Student: How does a binder grip a site where bulky tryptophans sit among charged side chains, so that both oily packing and charge pairing are on offer? The target is a PadR family transcriptional regulator: MAGSARRLPGVAKKEAADEGVHGASTGDGDDLPALPATSWAVLGLLSFGEELSGYDLKKWSDWSLRFFYWSPSFSQIYSELKRLEKAGFASSRLVAQGTGTRDKRVYRITDEGMTAVRRWAREAPVDPPVLKHGPMLRLWLGHLLEPDQMREVLARHREFAEKMRRRAVADVEGSKDEAAWAYPTLTLKWAERYYASERDLADAMLSDIEELERGKGA

The starting design is a 70-residue minibinder: MTKQEKFEKMSPPKIFMLALKYRREHGDGTMEELHAFIKEEYSKEDTEQAKIMLSFDFKDFLELLAFFDQ

Tutor: Mostly through its second helix. The binder's Pro12, Pro13, Phe16 and Met17 cover the target's Trp60, Trp63 and Trp181, while its Arg23 and Arg24 pair with target Asp56 and Glu50. All structures and binding changes here are computed, not measured.

Student: Suppose the binder takes Phe16Val and Phe68Leu. What happens to binding?

Tutor: Predicted binding falls sharply, with no reliable pose. Phe16 lay against target Asp56, Trp60 and Trp63, whereas Phe68 had no steady contact. Valine may be too short to replace that ring, though the edits aren't separated.

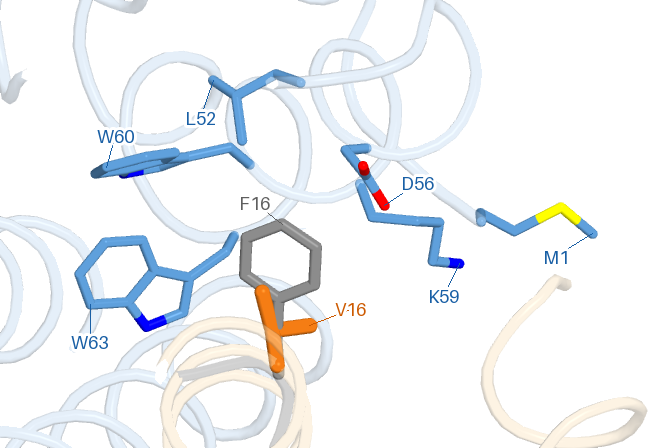
Phe16Val, with the old side chain gray, the new one orange, and target residues including Asp56, Trp60 and Trp63 blue. Only one of the repeated predictions is pictured each time, with dashes for its possible hydrogen bonds; the text goes by what most predictions agree on, which may be fewer bonds.

Student: Do Pro13Asn and His35Phe strengthen binding?

Tutor: No, modelled binding gets much weaker, and the binder's placement becomes uncertain. Pro13 touched target Trp63, Asp171 and Trp181; His35 had no stable partner there. Either edit could be responsible.

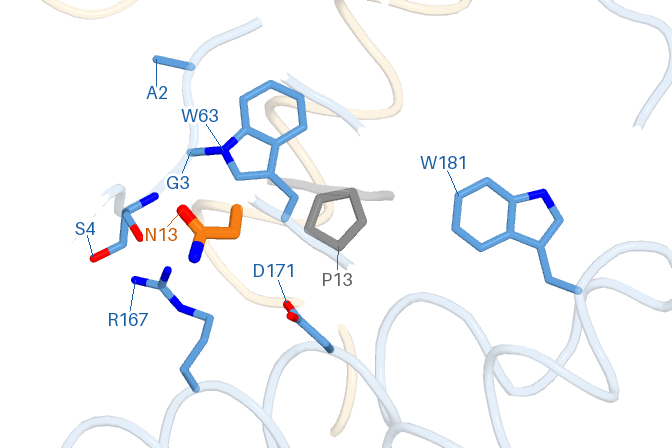
Pro13Asn, overlaid on the earlier pose near target Trp63, Asp171 and Trp181.

Student: Does Pro13Asn with Ala66Glu compromise recognition?

Tutor: No, predicted recognition improves greatly, and both edits enter the running best. Asn13 still touches target Trp181 and now hydrogen-bonds to target Asp171 through both side chain and backbone. Proline lacks a backbone NH, which may explain the gain. Glu66 makes no steady contact, but binder Glu8 and Phe68 newly engage target Arg166 and Trp63, respectively.

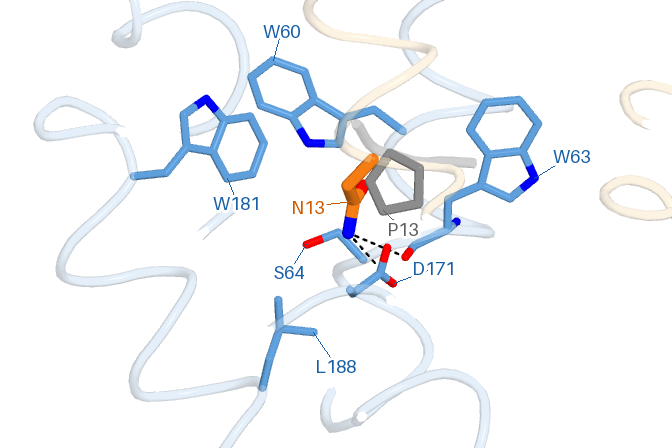
Pro13Asn among target Trp63, Ser64, Asp171 and Trp181.

Student: Where does the variant with Lys9Thr and Met17Arg land relative to the running best?

Tutor: Far below it in the predictions, without a dependable pose. Lys9 only grazed target Ala170, while Met17 rested on target Trp181. Putting a charge into that oily contact is the likelier problem.

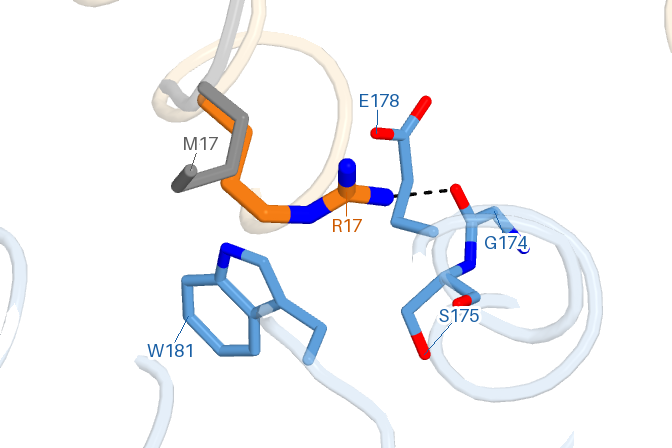
Met17Arg beside target Glu178 and Trp181.

Student: Would you rate His35Phe alone as positive, negative or null for affinity?

Tutor: Strongly negative, the model predicts, and no convincing pose remains. His35 has no lasting target contact, so the contacts don't explain it. This edit may well account for the earlier loss alongside Pro13Asn.

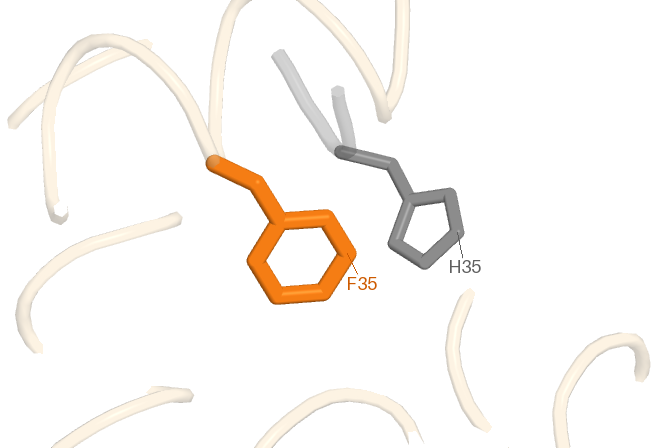
His35Phe, overlaid on the earlier pose, with no target residue close enough to draw.

Student: What happens to binding with Leu20Arg and Arg23Tyr?

Tutor: It is predicted to drop steeply, leaving the pose unresolved. Leu20 leaned on target Glu50 and Leu52; Arg23 bonded to the target's Glu51 backbone and formed a salt bridge with its Asp56. Tyrosine cannot supply that charge, and arginine may suit leucine's packing role poorly.

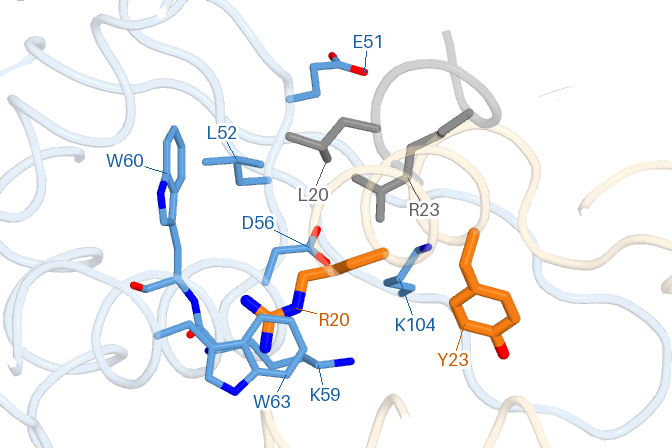
Leu20Arg and Arg23Tyr, overlaid on the earlier pose near target Glu51, Leu52 and Asp56.

Student: Do Ser11Leu and Arg24Glu tighten binding?

Tutor: No, computed binding is far weaker, with no trustworthy placement. Ser11 hydrogen-bonded to target Asp171, and Arg24 paired with target Glu50. Leucine has no hydroxyl, and glutamate would face another acid, so both edits plausibly hurt.

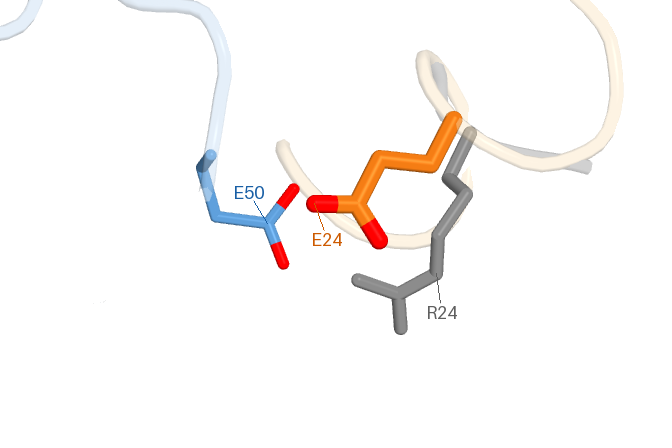
Arg24Glu, overlaid on the earlier pose beside target Glu50.

Student: Do Asn13Pro and Asp57Asn compromise recognition?

Tutor: Yes, predicted recognition suffers badly. Proline packs against the target as it originally did, but the hydrogen bonds to target Asp171 disappear, and binder Phe68 leaves target Trp63. Binder position 57 has no steady contact either way, which points toward the proline.

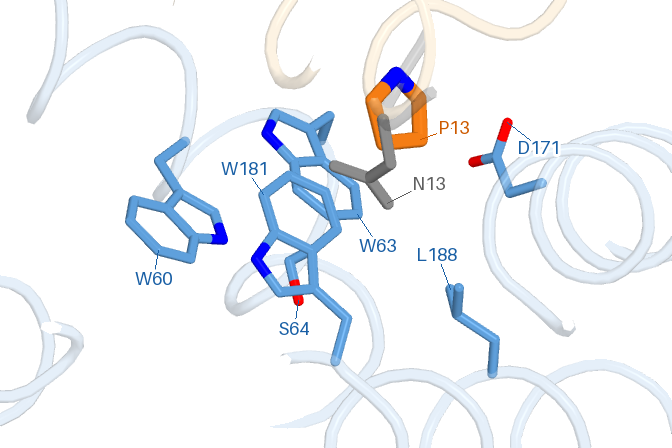
Asn13Pro near target Trp63, Asp171 and Trp181.

Student: Where does Phe16Leu with Leu20Lys land?

Tutor: Below the running best in predicted binding. Leu16 keeps target Trp60 and Trp63 but trades Asp56 for Lys59; Lys20 keeps target Glu50 and Leu52 and adds Trp60. With contacts largely preserved, the cause is unclear, though leucine may match tryptophans less well than an aromatic ring does.

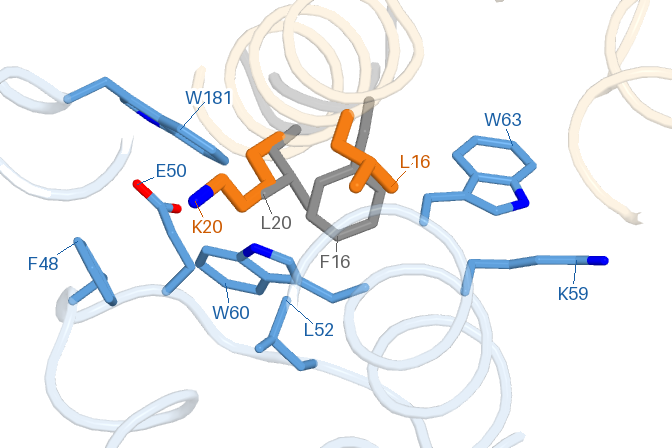
Phe16Leu and Leu20Lys among target Glu50, Leu52, Trp60 and Trp63.

Student: How would you rate Phe16Val with Gln70Met for affinity?

Tutor: Very negative, by prediction. The pose shifts, Val16 holds none of phenylalanine's contacts, and Met70 loses glutamine's faint touch on target Arg167. Every variant shrinking Phe16 has lost ground, suggesting the ring matters, although each carried another edit.

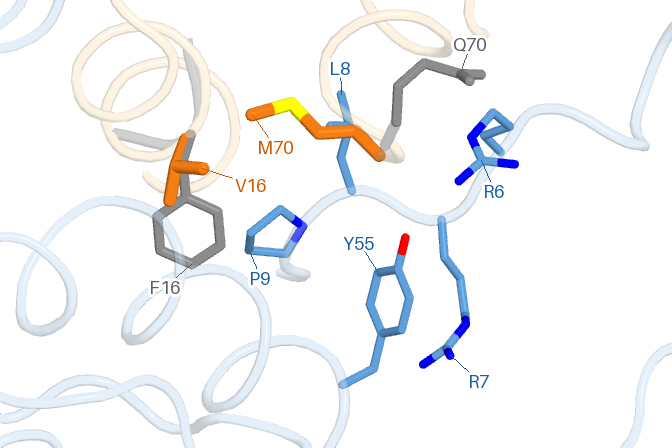
Phe16Val and Gln70Met, with the old binder overlaid on the new pose near target Arg6, Arg7, Leu8, Pro9 and Tyr55.

Student: If the binder takes Glu45Lys, what happens to binding?

Tutor: Predicted binding increases, making this the running best. Glu45, in a loop, had no steady partner; lysine forms a salt bridge with target Asp177. Binder Lys14 also pairs with target Glu178. Positive charge appears to suit this acidic stretch.

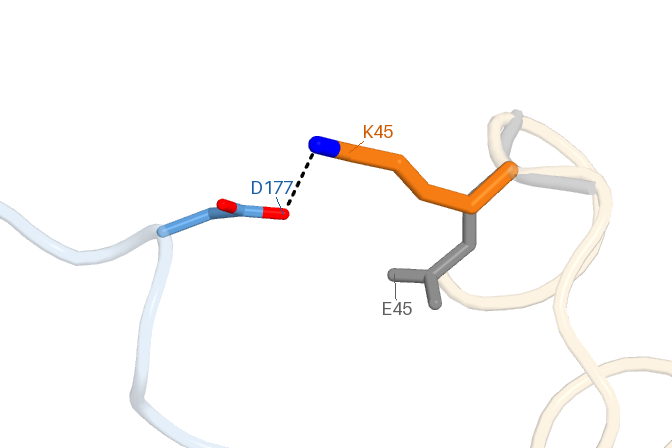
Glu45Lys beside target Asp177.

Student: Do Arg24Lys and Phe68Leu strengthen binding?

Tutor: No, it is expected to weaken greatly. The binder shifts, with Lys24 missing target Glu50 and Leu68 missing target Trp63. Even these conservative edits sacrifice arginine's reach and phenylalanine's flat face, and either might matter.

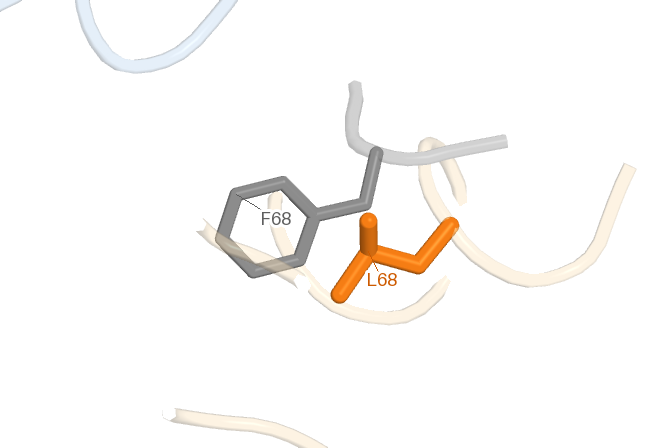
Phe68Leu, with the old binder overlaid on the new pose and no target residue close enough to draw.

Student: Do Ser11Val and Asn13Asp impair recognition?

Tutor: Yes, severely in the model, which finds no credible pose. Both original residues hydrogen-bonded to target Asp171. Valine removes a donor, and aspartate brings a negative charge that probably repels that acid.

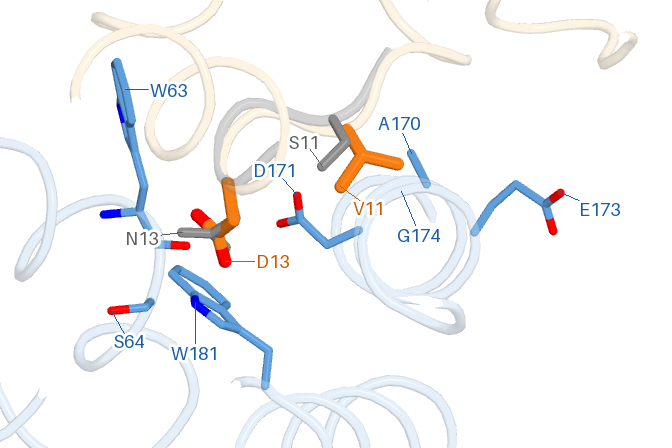
Ser11Val and Asn13Asp, overlaid on the earlier pose near target Trp63, Asp171 and Trp181.

Student: Where does the Ser11Thr and Pro12Ala variant stand?

Tutor: Far below the running best, as modelled. Thr11 keeps the hydrogen bond to target Asp171, but Ala12 retains only target Trp63, and binder Asn13 loses its backbone bond to Asp171. Perhaps serine and proline position the start of this helix precisely.

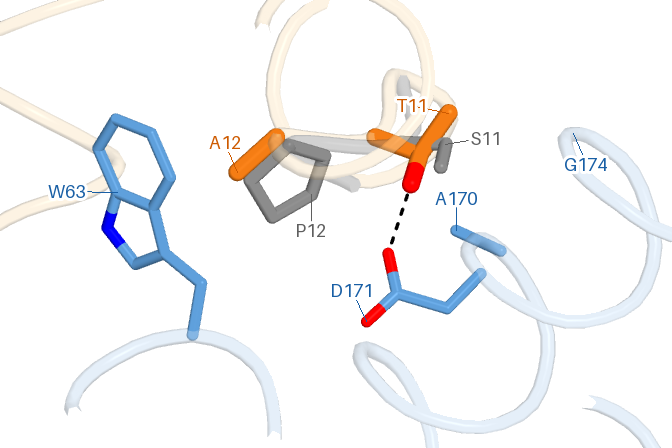
Ser11Thr and Pro12Ala near target Trp63 and Asp171.

Student: Are Asn13Met and Lys14Arg positive, negative or null for affinity?

Tutor: Null, most likely: predicted affinity is about the same, so the running best stays. Arg14 preserves lysine's salt bridge with target Glu178. Met13 loses asparagine's side-chain hydrogen bonds but keeps the backbone bond to target Asp171 and packing against target Trp181. That suggests the backbone bond matters more.

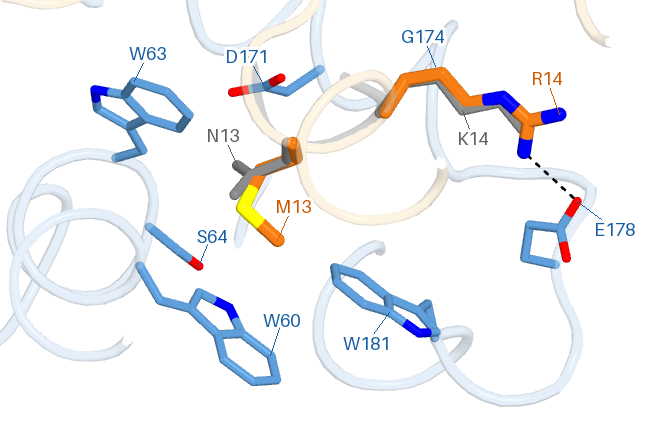
Asn13Met and Lys14Arg among target Asp171, Glu178 and Trp181.

Student: What do Lys9Ile and Met53Phe do to binding?

Tutor: Computed binding increases, and both are carried forward. Ile9 merely brushes target Ala170, as lysine did, and binder position 53 has no steady contact before or after. Binder Asp69 gains a hydrogen bond to target Trp63 while Asn13 loses touch with it, so the contacts offer no clear explanation.

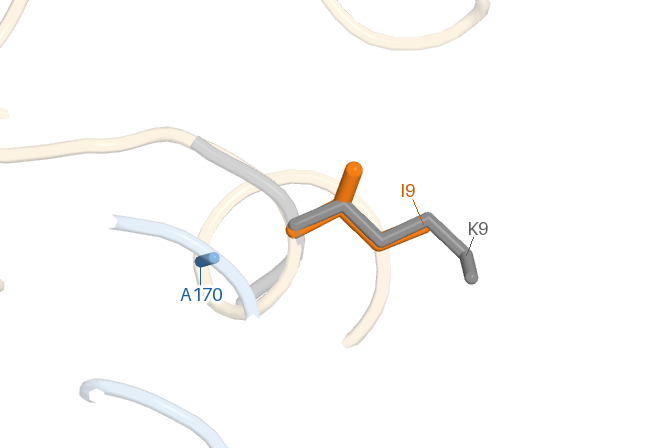
Lys9Ile beside target Ala170.

Student: Which design is best overall?

Tutor: The one carrying Lys9Ile, Pro13Asn, Glu45Lys, Met53Phe and Ala66Glu. It has a confidently modelled interface and is predicted to bind far better than the start: MTKQEKFEIMSPNKIFMLALKYRREHGDGTMEELHAFIKEEYSKKDTEQAKIFLSFDFKDFLELLEFFDQ

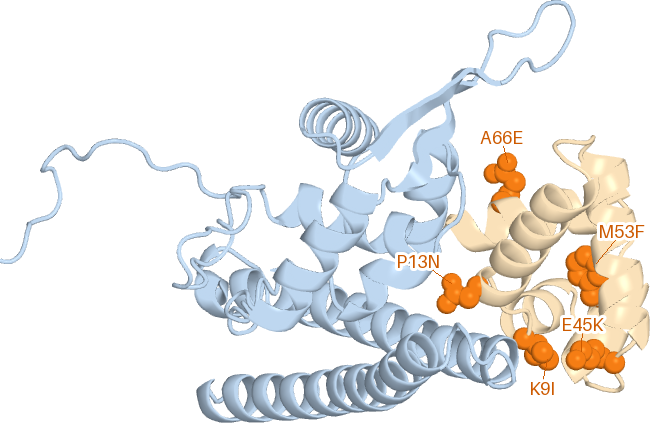
The final complex, with the target pale blue, the binder pale orange, and side chains differing from the start as orange spheres.

Student: So what does this target want from a binder?

Tutor: The predictions favor hydrogen-bond donors around target Asp171: binder Ser11 and, following Pro12, a free backbone NH at position 13, where asparagine or methionine serves. They favor large hydrophobic side chains on the target's tryptophans, with binder Phe16 against Trp60 and Trp63, Phe68 against Trp63, and Met17 against Trp181. Beside binder Leu20, they favor Arg23 and Arg24 facing target Asp56 and Glu50. Positive charge also suits binder positions 14 and 45, although the Lys45 salt bridge is not evident in the final interface.

They disfavor phenylalanine at binder position 35. On the less certain evidence of paired edits, they also disfavor proline or aspartate at 13, smaller replacements for the contacting phenylalanines, arginine at 17, and replacing Ser11, Pro12 or either interface arginine.